# Changing a nanobody against an IS200/IS605 family transposase

The target is an IS200/IS605 family transposase, or possibly one domain of it: MYSSKARVKYFLLVHLIFVVKYRKPLLAVIGQEVKDRVIEIAKTSRFEIETMEVDQDHIHLLVKYEPNISISHMVNLLKQGTTYHLWQKHPNRLKLSFWKERIFWSPSYFACSVGQITQEAIRKYIEEQG

The binder is a nanobody, which starts as: EVQLQESGGGLVQAGGSLRLSCAASGSISSALIVGWYRQAPGKQREVVAVIFSPRITIYVDSVKGRFTISRDNAKNTVYLQMNSLKPEDTAVYYCNVQIFDEDDYEEWGKGTLVTVSS

In silico complex, binder last:
Amino acid sequence: MYSSKARVKYFLLVHLIFVVKYRKPLLAVIGQEVKDRVIEIAKTSRFEIETMEVDQDHIHLLVKYEPNISISHMVNLLKQGTTYHLWQKHPNRLKLSFWKERIFWSPSYFACSVGQITQEAIRKYIEEQG
Amino acid sequence: EVQLQESGGGLVQAGGSLRLSCAASGSISSALIVGWYRQAPGKQREVVAVIFSPRITIYVDSVKGRFTISRDNAKNTVYLQMNSLKPEDTAVYYCNVQIFDEDDYEEWGKGTLVTVSS
């Protein structure tokens, strides 16, 4: 073990909300596929999905990430990766709602950081939210 | 377009309580996200408390257990109950709603000053 890496890793938590453009209730139909793709994107990235809930027209993520990646970069990866996937798999369904552009999410999002805490504290926090 | 007006600010001694109200000029039942933010002198505006989705609330760590956010859609009002106030809670408090419709937009109130004396 290389001991110069013995310092404790610190992870940050952020609440993210993405909203389907025009509040279209598309996640009632394809929500599980969006959830699966989010997990796939996170696996190849420097962040992890701690909780994920989908409603008809929005997704709520609690994301654990290292300080060396920005919230805006994580948002871009998640929005672009899910939008691309959904258009590859469901072009006919999506064009009923988005006939002019290949879009899905509203350009705005909500983000609220919960601060820098240790990995153990992050686990405990998530378990208490349930 | 909705306009927001805060009330309930003022001067209070440490340990005291205040209840902030944010009255909306129209329906906020479609606002996915409502919240209270604050800005102390010389600092950036920070989140205090947010409601999103029907039952999810978020509080900044420094106010957990002391502050409670609520919304009453029938009255088009958002509340912040502030208990056990500390001098570091001194700030201008702003109400905010975020609406996701044909165009995304948010509305801010004009703010209400809360001063907590030691």

Residues are numbered sequentially along each chain, not by an antibody scheme. All structures and binding effects here come from computation rather than experiment.

The site is a face of strands bordered by loops. On the target's strands, H15, I17, V19, H58, H60, F110 and C112 meet mostly hydrophobic binder side chains. In the target's loops, K21, R23, S106 and S108 form hydrogen bonds with the binder's CDR1 and CDR3. Each step changes the best design so far, called the incumbent, and is compared with it.

## Step 1: S53->P

The binder's S53, in CDR2, only grazes target H58. Under S53->P, the interface is predicted to become much stronger.

P53 packs against target H58 and hydrogen-bonds to it through the backbone. The binder's F52 also gains target H58, while letting go of F110. Proline restricts backbone motion, so it may hold the loop in a shape that suits this histidine. The change is carried forward.

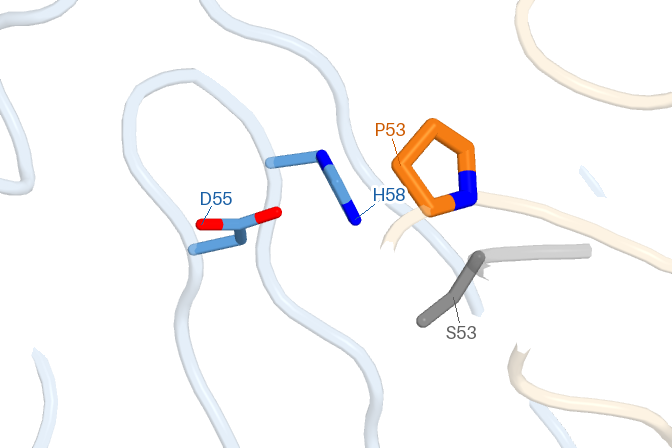
S53->P beside target D55 and H58, with the old side chain in gray, the new one in orange and target residues in blue. Throughout, dashed lines are the polar contacts of just the one model drawn; the text goes by what most predictions agree on, which may be fewer bonds.

## Step 2: I58->Y

The binder's I58, also in CDR2, rests on target H15 and H60. With I58->Y, the binder is expected to bind much less readily.

No reliable pose emerges. Tyrosine may be too bulky to lie against the strands here. The incumbent stays.

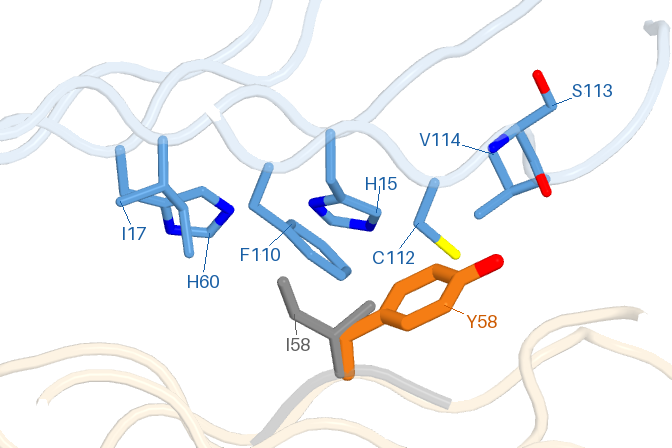
I58->Y laid onto the incumbent's pose, near target H15, I17, H60, F110 and C112.

## Step 3: I58->V/E102->Q

I58 lies against target H15 and H60, and the backbone of CDR3's E102 hydrogen-bonds to target K21. This variant is predicted to bind far less tightly than the incumbent.

V58 keeps only target H15, and Q102 loses the hydrogen bond. The pose shifts, and the binder's P53 loses its bond to target H58. Valine may underfill the space isoleucine occupies, though either change could be responsible. Neither is kept.

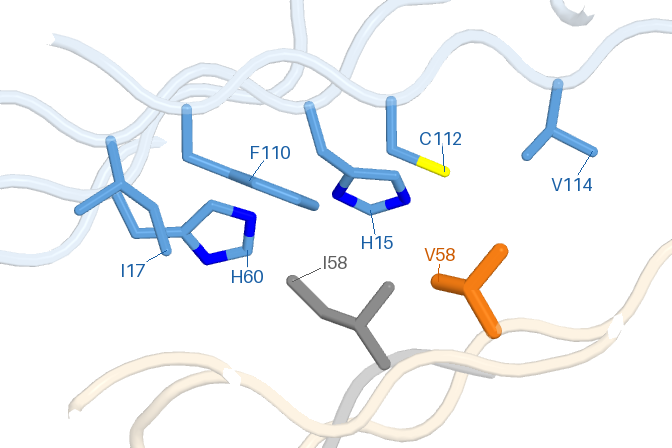
I58->V near target H15, I17, H60, F110 and C112.

## Step 4: S29->A/D101->G

S29, in CDR1, has no lasting contact with the target, and D101, in CDR3, brushes target K21 and Y22. The prediction for the pair is an improvement.

The contacts stay essentially the same and do not explain the gain. Glycine may allow CDR3 a more comfortable turn, but its effect cannot be separated from alanine's. Both changes enter the incumbent.

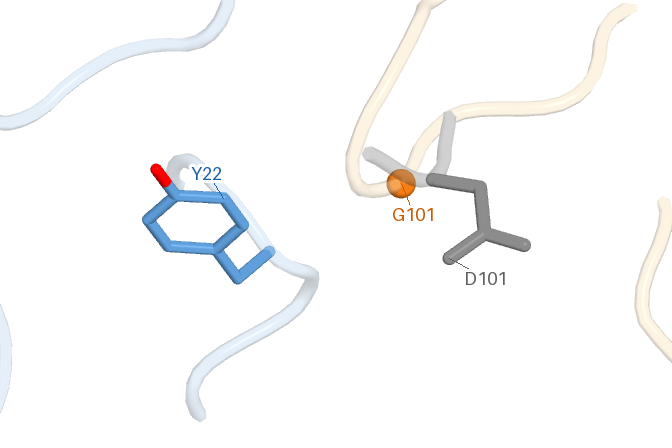
D101->G beside target Y22.

## Step 5: L32->M/Q98->V/G101->Y/D104->H

CDR1's L32 packs against target V19, R23 and H58. In CDR3, Q98 skims target Y109 and F110, G101 skims K21 and Y22, and D104 hydrogen-bonds to S106 and S108. Built from the incumbent, this variant is by far the weaker predicted binder.

The model cannot place it with confidence. Losing the hydrogen-bonding carboxylate of D104 is one plausible cause among several. All four changes are dropped.

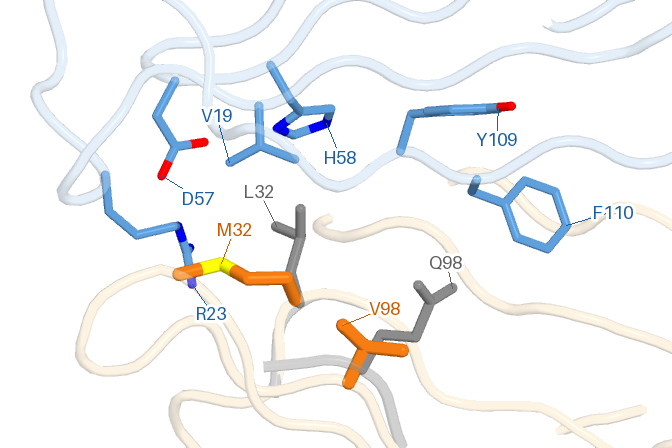
L32->M/Q98->V laid onto the incumbent's pose, near target V19, R23, H58, Y109 and F110.

## Step 6: F52->I

The ring of CDR2's F52 lies against target I17, H58 and H60. The predicted effect of F52->I is that binding gets weaker.

I52 keeps target I17 and H58 but no longer reaches H60, which the binder's I56 picks up. P53 also stops packing against target H58. In this version of the loop, the smaller side chain seems to cover the histidines less well. The incumbent keeps F52.

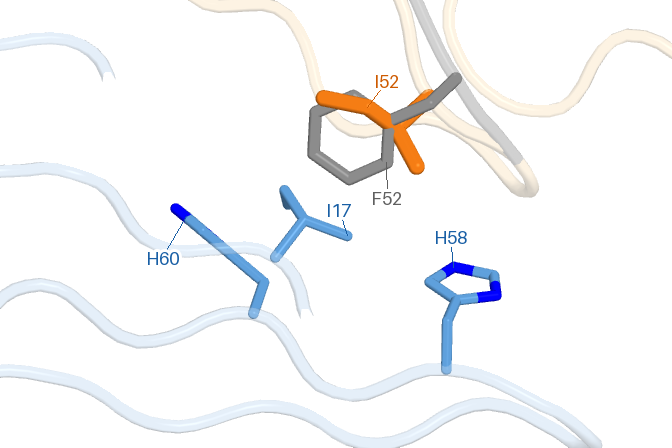
F52->I among target I17, H58 and H60.

## Step 7: S30->D/F52->I/P54->R/I56->K

The backbone of CDR1's S30 hydrogen-bonds to target R23, and F52 covers target I17, H58 and H60. In CDR2, P54 lightly touches target D55, and I56 lightly touches target H60. Under these changes, the modelled interface becomes stronger.

R54 forms salt bridges with target E53 and D55 and a hydrogen bond to the backbone of target V54. K56 also pairs with target E53. I52 sits on target I17 and F110, while the binder's P53 gains I17, I58 gains C112 and F100 gains Y109. In exchange, D30 and L32 loosen their hold on target R23, and P53 loses its hydrogen bond.

Positive side chains meeting an acidic patch are the likeliest source of the gain, although no change is isolated. All four are carried forward, including F52->I, which was unfavorable alone.

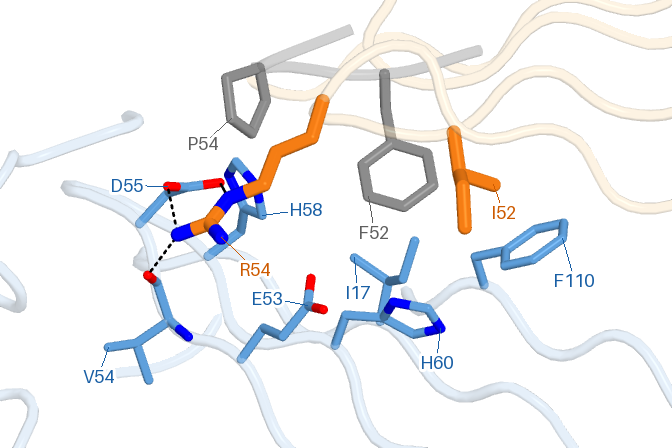
F52->I/P54->R near target I17, E53, V54, D55, H58 and F110.

## Step 8: D30->T/L32->Y/T57->S/E102->Y

D30 grazes target R23, and L32 grazes target I17, V19, R23 and H58. CDR2's T57 makes no steady contact, while E102 leans on target Y22. So changed, the binder is expected to bind less readily.

Y32 packs against target V19, R23 and D57 and hydrogen-bonds to D57 and H58. Y102 keeps target Y22 and adds a backbone bond to K21. However, the binder's I52 loses target F110, and P53 loses I17 and H58. The new contacts, even with added salt bridges, apparently fail to repay that lost packing. The incumbent stays.

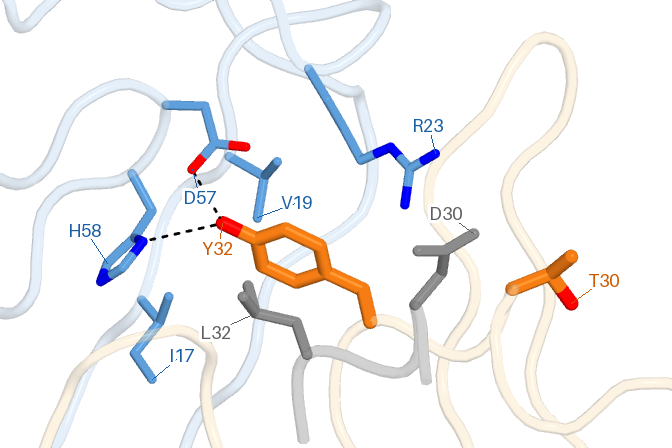
L32->Y/D30->T near target I17, V19, R23, D57 and H58.

## Step 9: G101->A/D104->I

G101 sits lightly by target Y22 and R23, and D104 hydrogen-bonds to target S106 and to both the side chain and backbone of S108. The variant is computed to bind much less tightly than the incumbent.

A101 touches what glycine did. I104 still packs against target S108 but makes none of the hydrogen bonds, and the binder's V50 leaves target F110. Taking a polar partner away from the serines probably explains much of the loss, though alanine may contribute. Both changes are discarded.

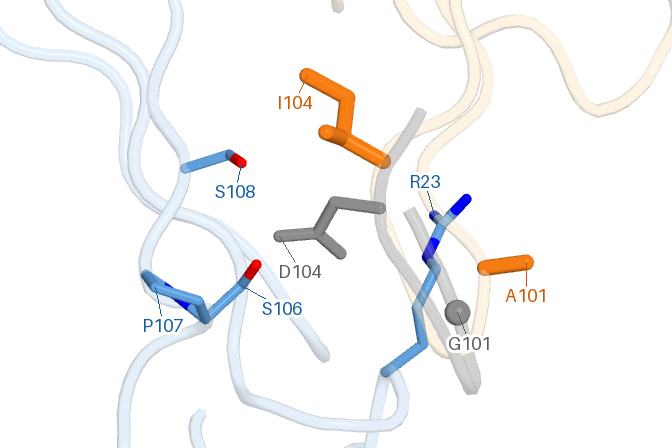
D104->I/G101->A near target R23, S106, P107 and S108.

## Step 10: R54->K/K56->A/Q98->I/E102->L

R54 pairs with target E53 and D55, and K56 with E53. Q98 brushes target Y109 and F110, and E102 rests on target Y22. The forecast for this set is a large impairment.

K54 merely packs against target D55, and A56 loses contact, so their salt bridges vanish. I98 gains target F110, but L102 loosens from Y22 and D104 loses its bond to the target's S108 backbone. Lysine keeps arginine's charge, yet may be unable to span several partners as the broad guanidinium group does. Nothing is carried forward.

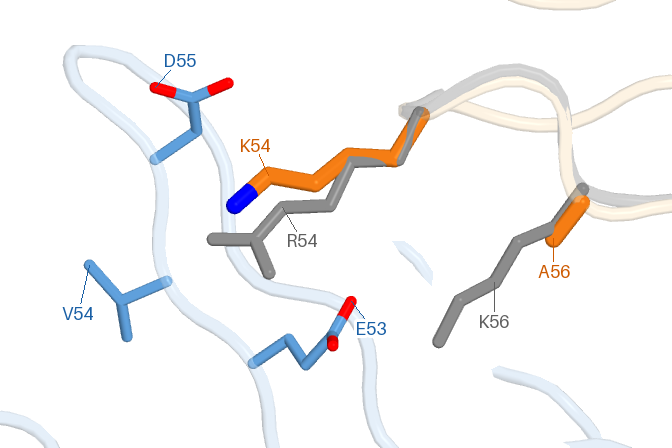
R54->K/K56->A beside target E53, V54 and D55.

## Step 11: G101->W/E102->T

G101 is barely in contact with target Y22 and R23, while E102 packs against Y22. Set against the incumbent, the variant is a much weaker binder in the model.

It has no dependable pose. A large ring followed by a branched residue could distort this part of CDR3, but that is conjecture. The incumbent is unchanged.

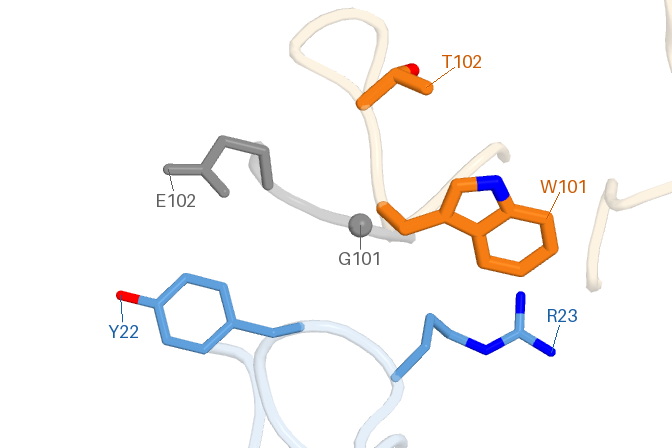
G101->W/E102->T laid onto the incumbent's pose, beside target Y22 and R23.

## Step 12: I52->S/R54->I/G101->S/E102->D

I52 packs against target I17 and F110, and R54 engages target E53, V54 and D55. G101 and E102 lie by target Y22. The expected effect is that binding gets much weaker.

No convincing complex is found. A polar residue now stands where hydrophobic packing was, and a hydrophobic one where salt bridges were. Either mismatch could be costly, as could the CDR3 changes. The set is dropped.

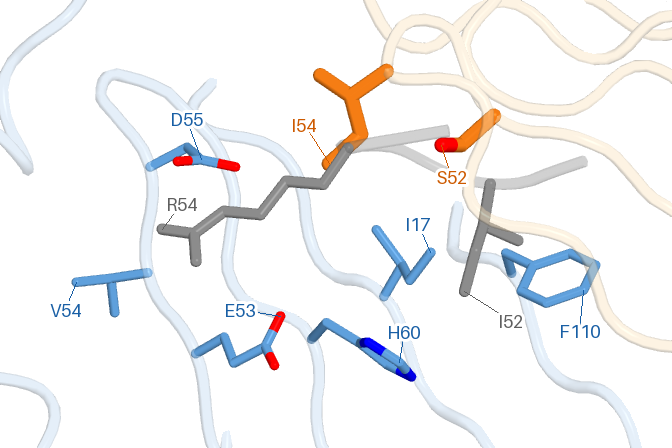
R54->I/I52->S laid onto the incumbent's pose, near target I17, E53, D55 and F110.

## Step 13: L32->E/I58->P/E102->R/D104->G

L32 skims target I17, V19, R23 and H58, and I58 packs against target H15, F110 and C112. E102 meets target Y22, and D104 bonds to target S106 and S108. Under these changes, the predicted interface becomes far weaker.

The pose is too uncertain to read. Proline may disrupt the binder's backbone at 58, and glycine cannot supply the side-chain bonds of D104, but the blame cannot be divided. The incumbent stands.

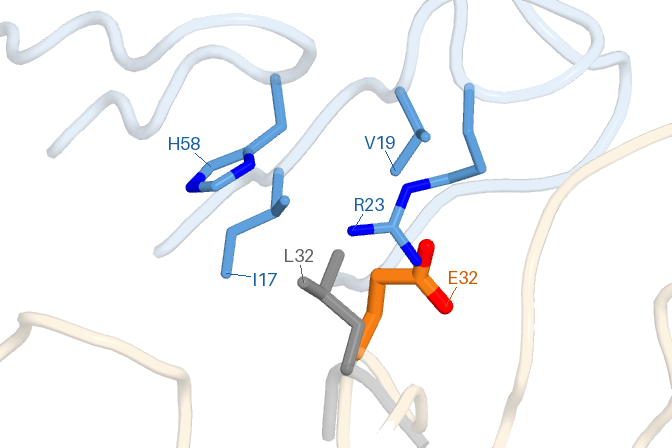
L32->E laid onto the incumbent's pose, near target I17, V19, R23 and H58.

## Step 14: L32->Y

L32, in light contact with target I17, V19, R23 and H58, now changes alone. With tyrosine there, the binder is predicted to bind less readily.

Y32 packs against target V19, R23, D57 and H58 and hydrogen-bonds to the last two. Meanwhile, the binder's I33 and P53 lose target I17, and I52 loses F110. As in step 8, the ring seems to gain its own contacts by easing its neighbors off the hydrophobic center. Leucine stays.

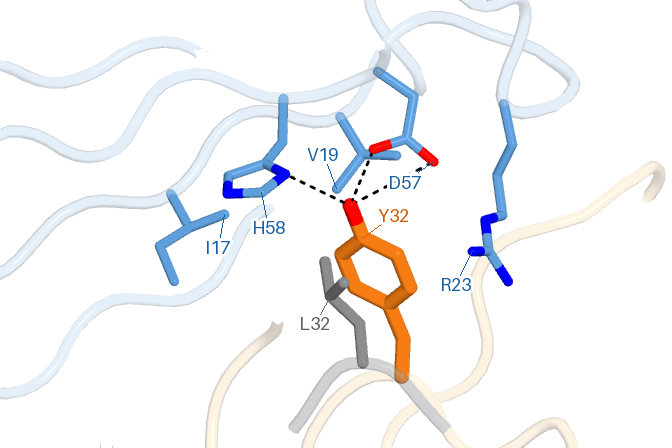
L32->Y among target I17, V19, R23, D57 and H58.

## Step 15: T57->G/G101->N

T57 has no persistent target contact, and G101 grazes target Y22 and R23. This variant is modelled as binding less tightly than the incumbent.

The changed residues still hardly touch the target. The binder's D30 and L32 regain their hold on target R23, but I52 loses F110, and P53 loses I17 and H58. The changes may act indirectly, through loop shape. Neither is retained.

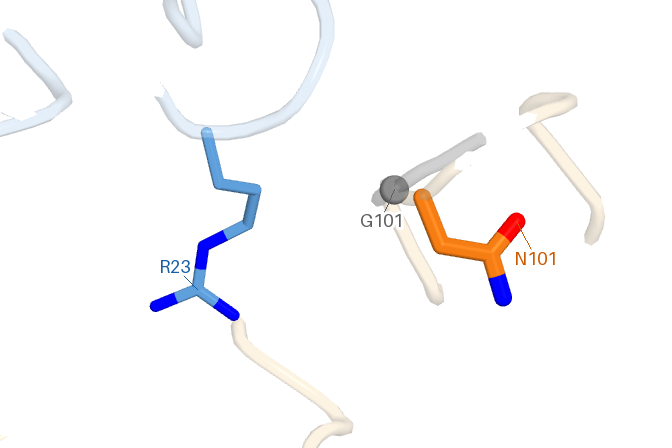
G101->N beside target R23.

## Step 16: Q98->T

Q98 makes only glancing contact with target Y109 and F110. For Q98->T, the computation points to an impairment.

T98 has no steady contact, and the binder's D104 loses its hydrogen bond to the backbone of target S108. Glutamine may help position CDR3 despite touching little itself. It remains in the incumbent.

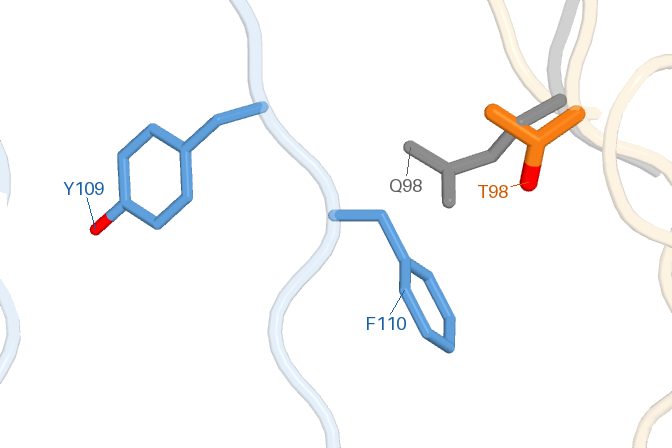
Q98->T beside target Y109 and F110.

## Step 17: I33->N/G101->L

CDR1's I33 packs against target I17 and F110, while G101 brushes target Y22 and R23. Next to the incumbent, this is much the weaker predicted binder.

No trustworthy pose results. Asparagine's polar amide would be a poor partner for the hydrophobic center, and leucine may also strain CDR3. Both changes are set aside.

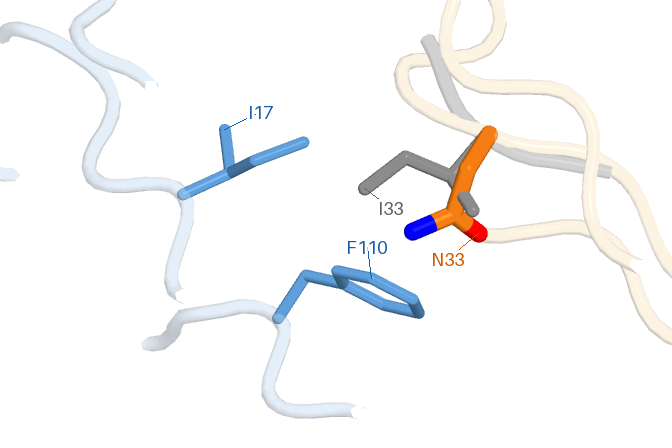
I33->N laid onto the incumbent's pose, beside target I17 and F110.

## Step 18: I52->T/Q98->L

I52 lies on target I17 and F110, and Q98 skims target Y109 and F110. The likely effect, as computed, is that binding gets much weaker.

T52 keeps only target I17, while L98 picks up F110. The binder's P53 loses target I17, I58 loses C112, and R54 loses its salt bridge to E53. A smaller, more polar residue at 52 may unsettle CDR2 as a whole, though L98 could share the blame. The incumbent stays.

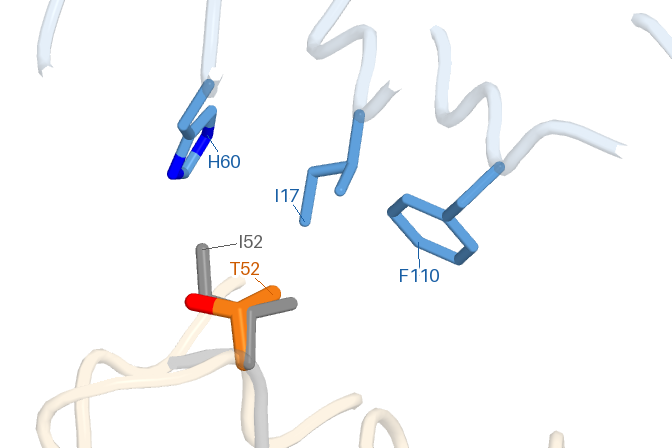
I52->T near target I17, H60 and F110.

## The resulting design

The best design overall is the incumbent from step 7: EVQLQESGGGLVQAGGSLRLSCAASGSIADALIVGWYRQAPGKQREVVAVIIPRRKTIYVDSVKGRFTISRDNAKNTVYLQMNSLKPEDTAVYYCNVQIFGEDDYEEWGKGTLVTVSS

It carries S29->A/S30->D/F52->I/S53->P/P54->R/I56->K/D101->G. Its modelled interface is confident, and it is predicted to bind much more strongly than the starting nanobody.

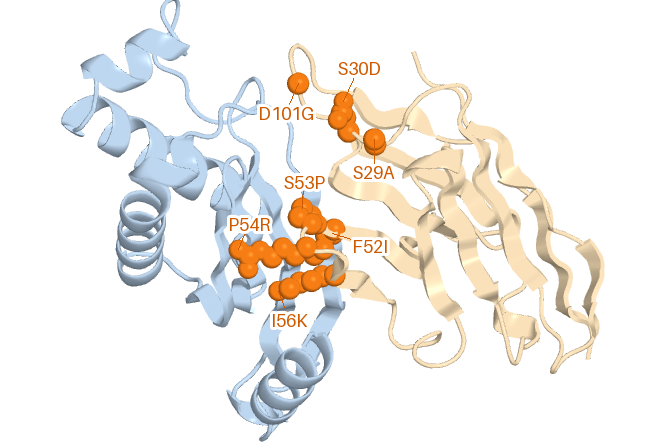
The whole final complex, with the target in pale blue, the binder in pale orange and side chains that differ from the start as orange spheres.

## What this target wants from a binder

The predictions favor hydrophobic cover over the target's strands. The binder's I33, V50 and I52 gather around target I17 and F110, while I58 covers H15, F110 and C112, helped at C112 by framework V47. Proline at binder position 53, against target I17 and H58, gives the clearest single gain.

Around that center, they favor matched polar partners: arginine at 54 and lysine at 56 for the target's acidic E53 and D55, and aspartate at 104 for target S106 and S108. The binder's F100 packs against target V19, S108 and Y109, E102 against Y22, and framework K64 pairs with target E128. Glutamine suits binder position 98. Glycine appears to suit 101, although that position is never changed alone.

The predictions argue against tyrosine at binder positions 32 or 58 and, less directly, against polar residues at 33 or 52 and removing the charged groups at 54, 56 or 104. They also discourage gaining contacts at the rim at the expense of packing on target I17 and F110.